# Side-chain changes in a nanobody designed against a KEOPS complex subunit

Target, a KEOPS complex subunit: MRAAVTMVEVETEMAWVGDLAKAEALLSAIEGHDSADIELVTECDGEQAGIRIIVKGNDLREVREQVDSLLAALASAEAEYDSNN

Starting nanobody (numbered sequentially along the chain, as is the target): EVQLLESGGGLVQAGDSLRLSCAASGRTSSINSMGWFRQAPGKEREFVAAIILSSGSAYYADSVKGRFTISRDNAKNTVYLQMNSLKPEDTAIYYCAASLRSGSIIYPYEGAYDYWGQGTQVTVSS

Predicted structure:
């Protein structure tokens, strides 16, 4: 758990993992989320990728709400991608 | 209920390789991802690597990228950690962990994991 007490920044990290083409499509869908640092990470053979996502804030409830919104956006984008590919 | 059983730890010299195994049993159909954490003496448990069981996609801590490889064998409900080019700083108890959280997301922190193994010691001498 990376949650902290009052007056300290709350931070959580997660990584979506999959193939590069899918990562690129999903990255476009989630790029606009506030307070999230989003980084595309590619692996050595160039076919695997991750999207590293760090959400920061001063309130655990708000960070959790932002994480939930982001995960919902990822799920929607992933479902759309899977239905077309 | 899920049970995780690690094996493969031991004493090796710097530069050697070692393969850890973690076999899951019980209600394994609910497991979404499995991975490894490690804890060196006097330090907090830290994320090493994890894999999404359905896709085989993996995520690694920066300190082990290029040296460690996680893999899975779904028929055996087992994940493996191939550790190459071992260094004394890799000395730790290695713990297998399993997460029920859905999706293709790896969470590189302890709180995301619902089940834990007993740990297996890896000691790398210089």
């Amino acid at each position: 758990m990376r949650a902290a007490v009052t007056m300290v920044e709350v931070e959580t990290e997660m990584a979506w993992v999959g193939d590069l083409a899918k990562a690129e499509a999903l990255l476009s869908a989630i790029e606009g989320h506030d307070s999230a640092d989003i980084e595309l990470v590619t692996e050595c053979d160039g076919e695997q990728a991750g999207i590293r996502i760090i959400v920061k804030g001063n309130d655990l409830r708000e960070v959790r709400e932002q994480v939930d919104s982001l995960l919902a956006a990822l799920a929607s984008a992933e479902a759309e991608y899977d239905s077309n590919n | 209920e899920v049970q995780l059983l690690e094996s493969g730890g031991g004493l090796v010299q710097a530069g050697d390789s070692l393969r850890l195994s973690c076999a899951a049993s019980g209600r394994t159909s609910s497991i979404n991802s499995m991975g490894w954490f490690r804890q060196a003496p006097g330090k907090e448990r830290e994320f090493v690597a994890a894999i999404i069981l359905s896709s085989g996609s993996a995520y690694y801590a920066d300190s082990v990228k290029g040296r460690f490889t996680i893999s899975r064998d779904n028929a055996k409900n087992t994940v493996y950690l191939q550790m190459n080019s071992l260094k004394p700083e890799d000395t730790a108890i290695y713990y297998c962990a399993a997460s029920l959280r859905s999706g293709s997301i790896i969470y590189p922190y302890e709180g995301a994991y619902d089940y834990w193994g007993q740990g297996t010691q890896v000691t790398v001498s210089s």

All structures and all changes in binding described here are computed rather than measured.

## Ile105Tyr

Ile105, in the binder's CDR3, packs against target Met14, Ala15 and Trp16 on a strand and Leu71 on a helix. Following Ile105Tyr, the binder is predicted to hold the target less tightly, and the starting design remains the current lead.

The tyrosine keeps Trp16 and Leu71 and reaches target Leu74, but loses Met14 and Ala15. Binder Asp62 also comes near the like-charged target Glu43. The long ring probably fits against the strand less well than compact isoleucine does.

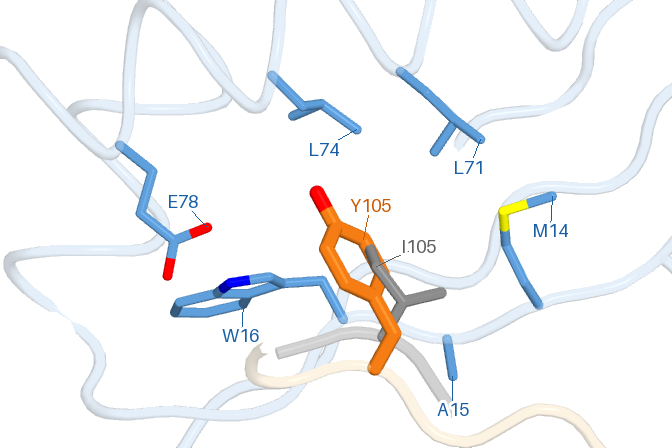
Ile105Tyr near target Met14, Ala15, Trp16, Leu71 and Leu74, with the old side chain in gray, the new one in orange and target residues in blue. Here and below, any dashes link polar atoms that lie close in one sampled model; some don't hold up in repeat predictions, and the text doesn't count them.

## Tyr109Arg

Tyr109, also in CDR3, only grazes target Thr12 and Glu13. The modelled complex with the Tyr109Arg mutant is weaker than that of the current lead, so tyrosine stays.

Arginine brushes the same residues and forms no salt bridge with Glu13. The contacts do not explain the loss, although the ring may help to shape the binder's own loop.

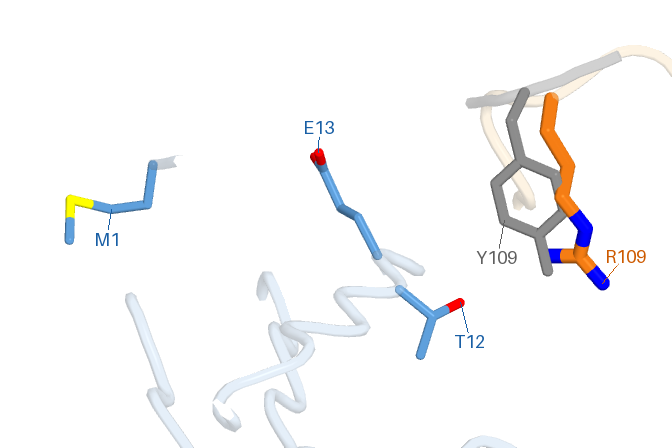
Tyr109Arg near target Thr12 and Glu13.

## Ser104Trp

Binder Ser104, in CDR3, rests against target Trp16 and makes a backbone-to-backbone hydrogen bond with Val17. If the binder undergoes Ser104Trp, its complex is expected to form far less readily, and the change is dropped.

The mutant has no reliably placed binding mode. A bulky indole may be hard to accommodate where the two backbones approach so closely.

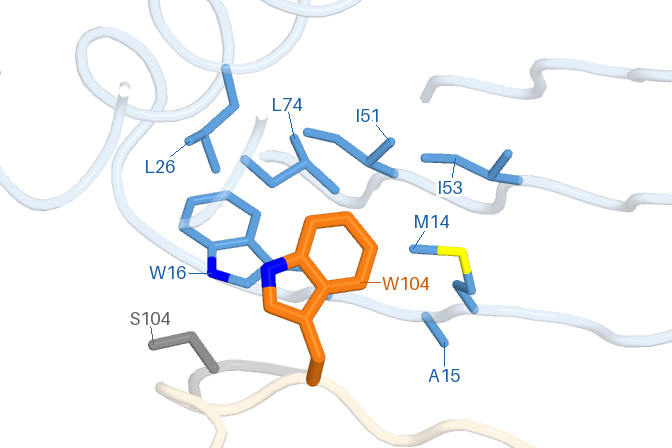
Ser104Trp with target residues including Met14, Ala15 and Trp16.

## Ser104Asp

This change puts a short acidic side chain in place of the same serine, beside target Trp16 and Val17. Compared with the current lead, Ser104Asp improves predicted binding, and the mutant becomes the new lead.

Aspartate preserves the Trp16 packing and the backbone bond to Val17. It also lies near the like charge of target Glu78, and binder Ile105 loses contact with Ala15, so the contacts do not account for the gain. A short polar side chain may favor the local loop conformation.

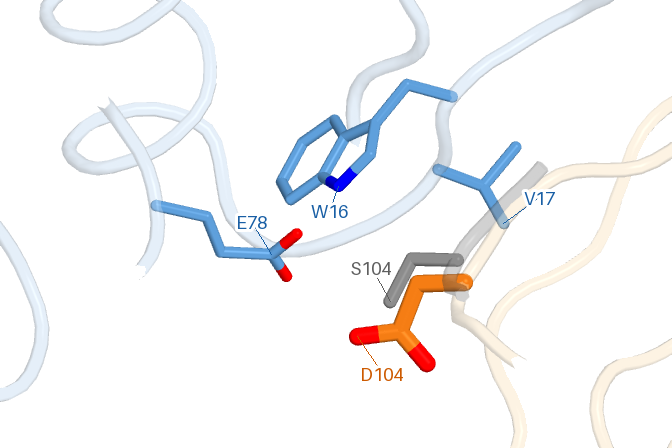
Ser104Asp near target Trp16, Val17 and Glu78.

## Tyr109Glu

In the current lead, now carrying Asp104, Tyr109 still lies at the fringe of target Thr12 and Glu13. The predicted effect of Tyr109Glu is a large decrease in binding, and it is not kept.

Glutamate makes the same marginal contacts, while binder Tyr60 loses its packing on target Glu43. Both charged replacements fare worse than tyrosine, which suggests a role for the ring itself. An acid near target Glu13 could add a further penalty.

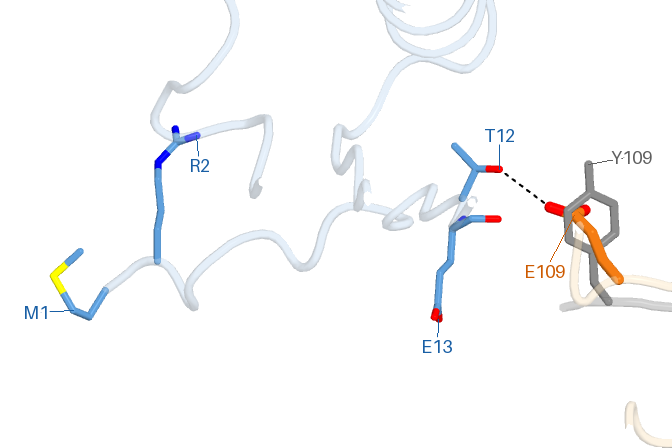
Tyr109Glu near target Arg2, Thr12 and Glu13.

## Asp104Ile

Binder Asp104 packs on target Trp16, pairs with the Val17 backbone and sits close to Glu78. For the binder carrying Asp104Ile, the computed association is strongly disfavored relative to the current lead, which keeps its aspartate.

No dependable docking arrangement emerges. Isoleucine removes the like charge, but its branched, nonpolar side chain may suit neither the backbone pairing nor the acidic neighbor.

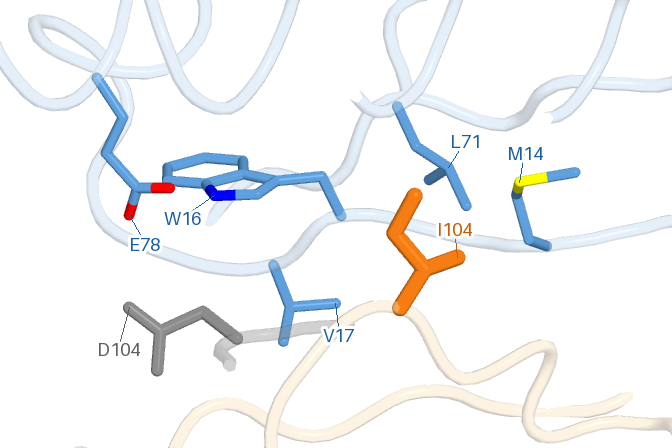
Asp104Ile near target Trp16, Val17 and Glu78, with the mutant superimposed on the earlier design.

## Ile106Tyr

Ile106, in the binder's CDR3, hydrogen-bonds through its backbone to that of target Ala15 and packs its side chain on Val17. Following Ile106Tyr, the binder is expected to bind much less tightly, and isoleucine is retained.

The mutant cannot be positioned on the target with confidence. Isoleucine favors an extended backbone and packs neatly against valine, whereas a large ring may crowd this pairing.

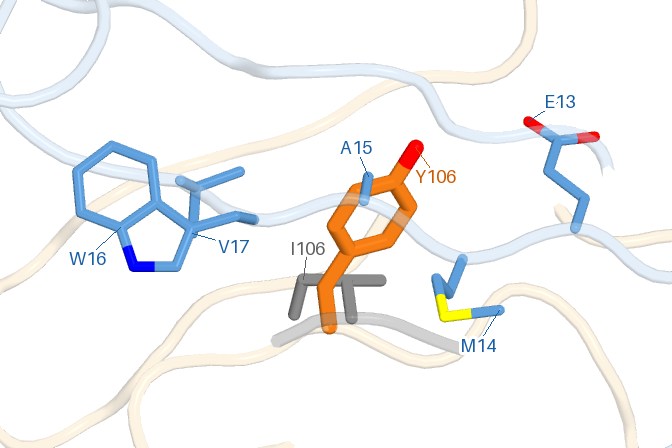
Ile106Tyr near target Ala15, Trp16 and Val17, with the mutant superimposed on the earlier design.

## Tyr107Ile

The next CDR3 residue, Tyr107, lies against target Met14. The complex with the Tyr107Ile mutant is predicted to be much weaker than that of the current lead, and the change is discarded.

Its binding geometry is too uncertain to assign contacts. Aromatic rings pack well against methionine, and the shorter isoleucine may fail to supply an equivalent surface.

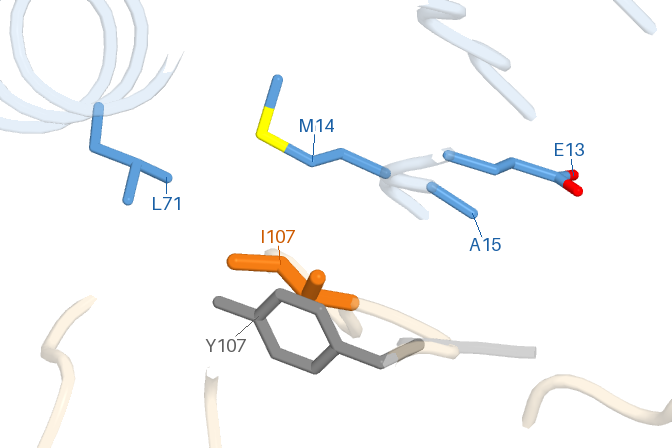
Tyr107Ile near target Glu13, Met14, Ala15 and Leu71.

## Ile106Phe

Here a ring without a hydroxyl replaces binder Ile106, which contacts target Ala15 and Val17. If the binder undergoes Ile106Phe, the complex is predicted to form far less readily, so the current lead stands.

As with tyrosine, no trustworthy placement is found. The shared result points to the size or shape of the ring, rather than the hydroxyl, as the likely difficulty.

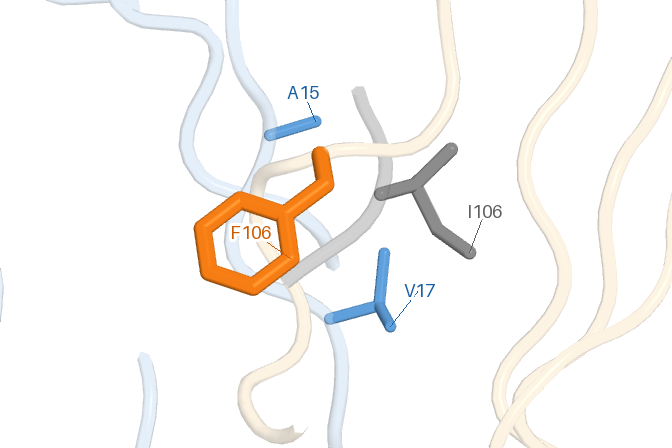
Ile106Phe near target Ala15 and Val17, with the mutant superimposed on the earlier design.

## Pro108Phe

Binder Pro108, in CDR3, packs against target Glu13. Relative to the current lead, Pro108Phe lowers predicted binding, and proline stays.

Phenylalanine gains a backbone hydrogen bond with Glu13 and extends its packing to target Met14, Ala15 and Arg52. However, binder Tyr59 in CDR2 loses its hydrogen bonds to Glu13 and Arg52. Around target Glu43, Tyr59 gains a hydrogen bond and packing, binder Lys65 gains a salt bridge, and binder Tyr60 loses contact. The new interactions apparently do not compensate for the disrupted Tyr59 bonds or the loss of proline's rigidity.

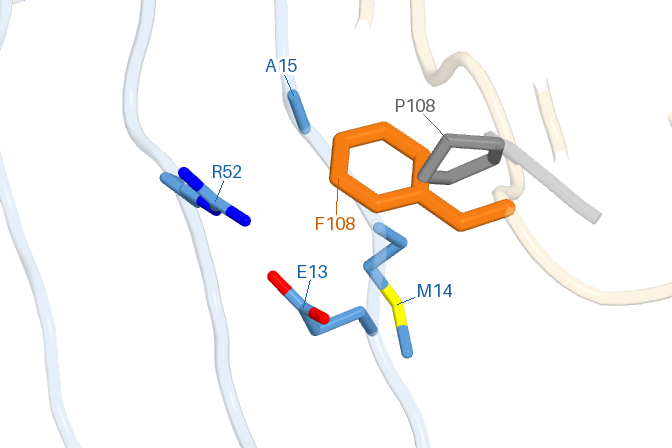
Pro108Phe near target Glu13, Met14, Ala15 and Arg52.

## Ile52Trp

Ile52, in the binder's CDR2, packs on target Val17. The computed effect of Ile52Trp is a sharp fall in binding, and it is not carried forward.

The model yields no convincing complex. Binder Ser57, Tyr59 and Ile106 also gather around Val17, probably leaving too little room for tryptophan.

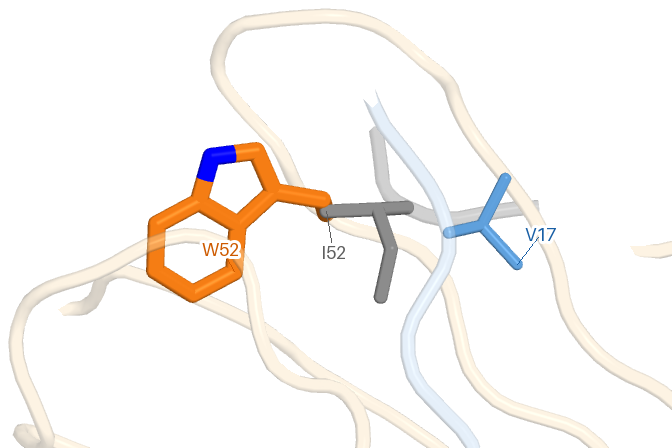
Ile52Trp near target Val17.

## Asp104Leu

Leucine, similar in shape to aspartate but nonpolar, replaces binder Asp104 beside target Trp16, Val17 and Glu78. For the binder carrying Asp104Leu, the predicted association is heavily disfavored, and the current lead is unchanged.

The mutant's position on the target is again unresolved. Because leucine branches farther from the backbone than isoleucine yet also fares badly, polarity seems to matter here as well as shape.

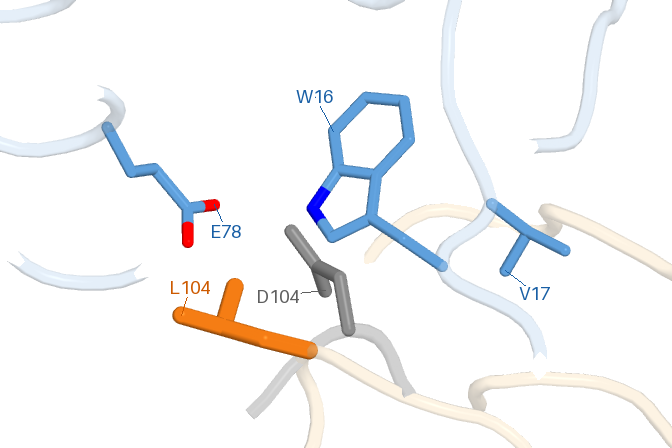
Asp104Leu near target Trp16, Val17 and Glu78, with the mutant superimposed on the earlier design.

## Ala58Asn

Binder Ala58, in CDR2, makes only glancing contact with target Val17, Glu43 and Gln48. Following Ala58Asn, the binder is predicted to bind far less tightly, and alanine is kept.

Asparagine skims the same residues without adding a hydrogen bond to the target. The contacts leave this large loss unexplained.

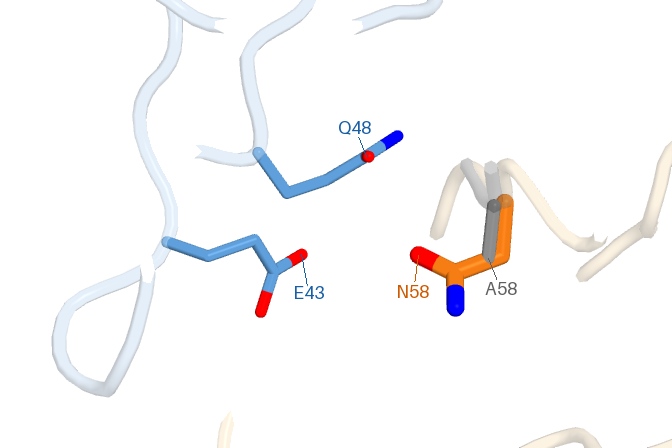
Ala58Asn near target Glu43 and Gln48.

## Ser57Thr

The adjacent CDR2 residue, Ser57, packs against target Val17. The modelled complex with the Ser57Thr mutant is far weaker than that of the current lead, so serine remains.

No well-defined binding mode is obtained. Threonine adds only a methyl group, suggesting that space beside Val17 is tight or that the loop tolerates branching poorly here.

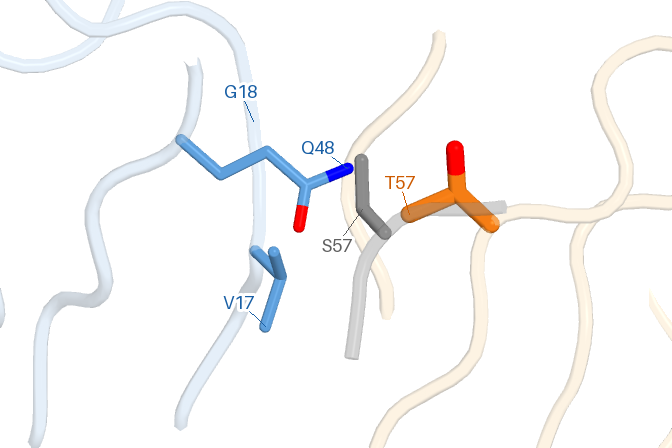
Ser57Thr near target Val17, Gly18 and Gln48.

## Asp104Asn

This change exchanges the carboxylate of binder Asp104, which touches target Trp16 and Val17 and lies near Glu78, for a neutral amide. If the binder undergoes Asp104Asn, its complex is expected to form more readily, and the mutant becomes the current lead.

Asparagine retains the Trp16 packing and the Val17 backbone bond, and now hydrogen-bonds to Glu78. The gain probably comes from turning a repulsion into a favorable polar contact with almost no change in size.

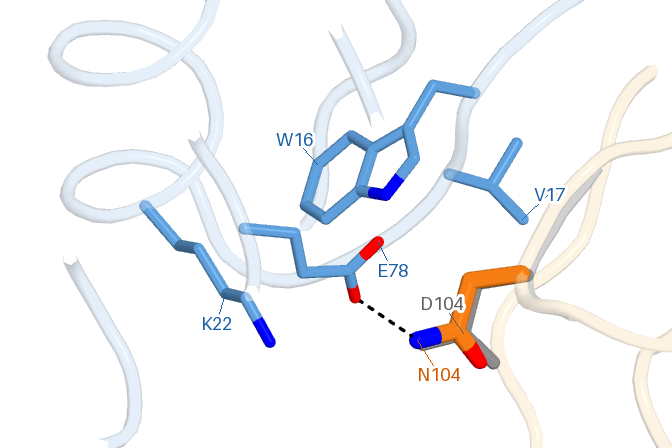
Asp104Asn near target Trp16, Val17, Lys22 and Glu78.

## Asn104Phe

Binder Asn104 engages target Trp16, the Val17 backbone and Glu78. Against the current lead, Asn104Phe greatly reduces predicted binding, and asparagine is retained.

The binder docks differently, with the phenylalanine against target Leu27, Ile30, Asp34 and Leu40. Like the other large or nonpolar side chains tried here, it appears ill suited to the original site.

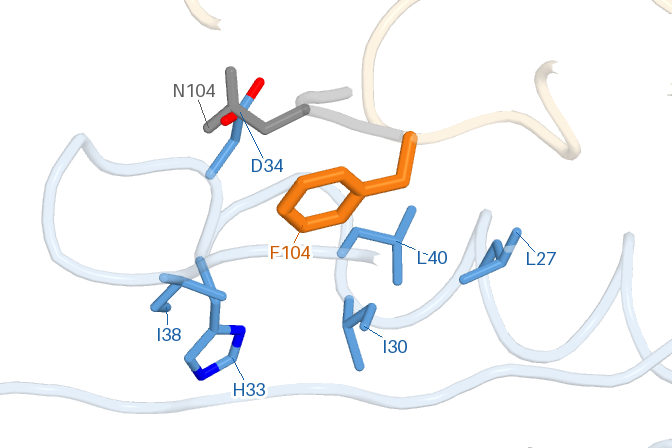
Asn104Phe near target Leu27, Ile30, Asp34 and Leu40, with the two binders superimposed.

## Tyr107Asn

Binder Tyr107, which packs on target Met14, is replaced by a small polar residue. The predicted effect of Tyr107Asn is a steep decrease in binding, and the change is rejected.

Asparagine scarcely reaches target Glu13 and Met14, and binder Ile105 also loses its Met14 contact. Together with the isoleucine result, this suggests that a broad ring is needed to cover the methionine and perhaps to steady neighboring residues.

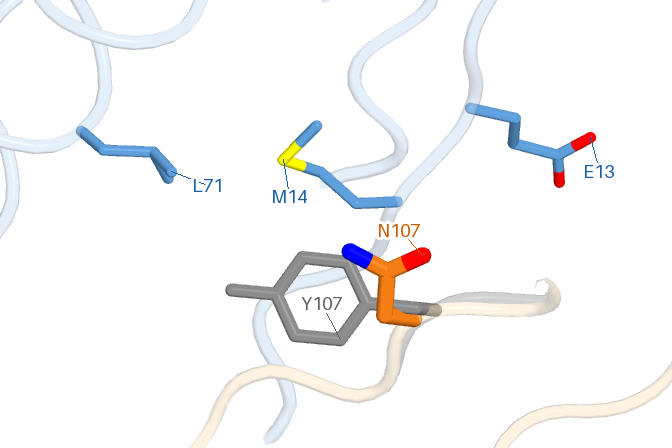
Tyr107Asn near target Glu13, Met14 and Leu71.

## Final design and interface requirements

The best design differs from the start only by Ser104Asn, reached by way of aspartate. It is predicted to bind better than the starting nanobody, and its interface is modelled with confidence.

Final sequence: EVQLLESGGGLVQAGDSLRLSCAASGRTSSINSMGWFRQAPGKEREFVAAIILSSGSAYYADSVKGRFTISRDNAKNTVYLQMNSLKPEDTAIYYCAASLRSGNIIYPYEGAYDYWGQGTQVTVSS

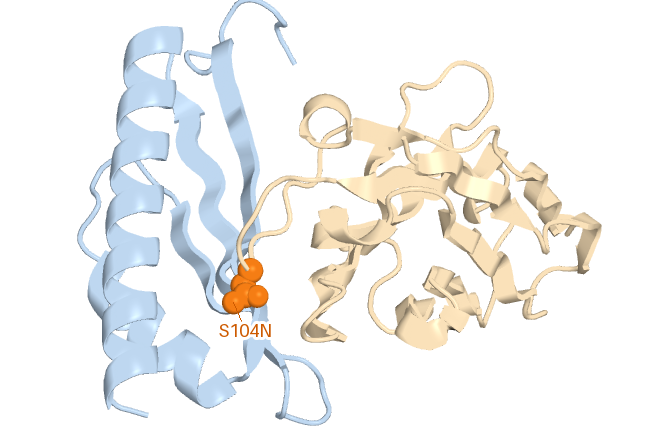
The whole final complex, with the target in pale blue, the binder in pale orange and the changed side chain, Asn104, as orange spheres.

The predictions favor a binder whose CDR3 runs along the target strand from Glu13 to Val17, with backbone hydrogen bonds from binder position 104 to Val17 and from 106 to Ala15. Position 104 does best with a small polar side chain, especially asparagine, which can hydrogen-bond to target Glu78. The rest of this stretch favors isoleucine at 105 against Met14 and Trp16, isoleucine at 106 against Val17, tyrosine at 107 over Met14, and proline at 108 against Glu13.

In CDR2, compact Ile52 and Ser57 are favored around target Val17, with Ser57 also hydrogen-bonding to Gln48 in the final model. Binder Tyr59 packs on Ala15 and Val17 and hydrogen-bonds to Glu13 and Arg52, while framework Asp62 forms a salt bridge with target Arg52. Neither of these last two positions is varied, so their importance is inferred from the structures.

The predictions disfavor bulky or nonpolar residues at binder position 104, the aromatic rings tried at 52, 105, 106 and 108, loss of the ring at 107, and even a small enlargement at 57. They also favor keeping Ala58 and Tyr109, although both make little contact with the target.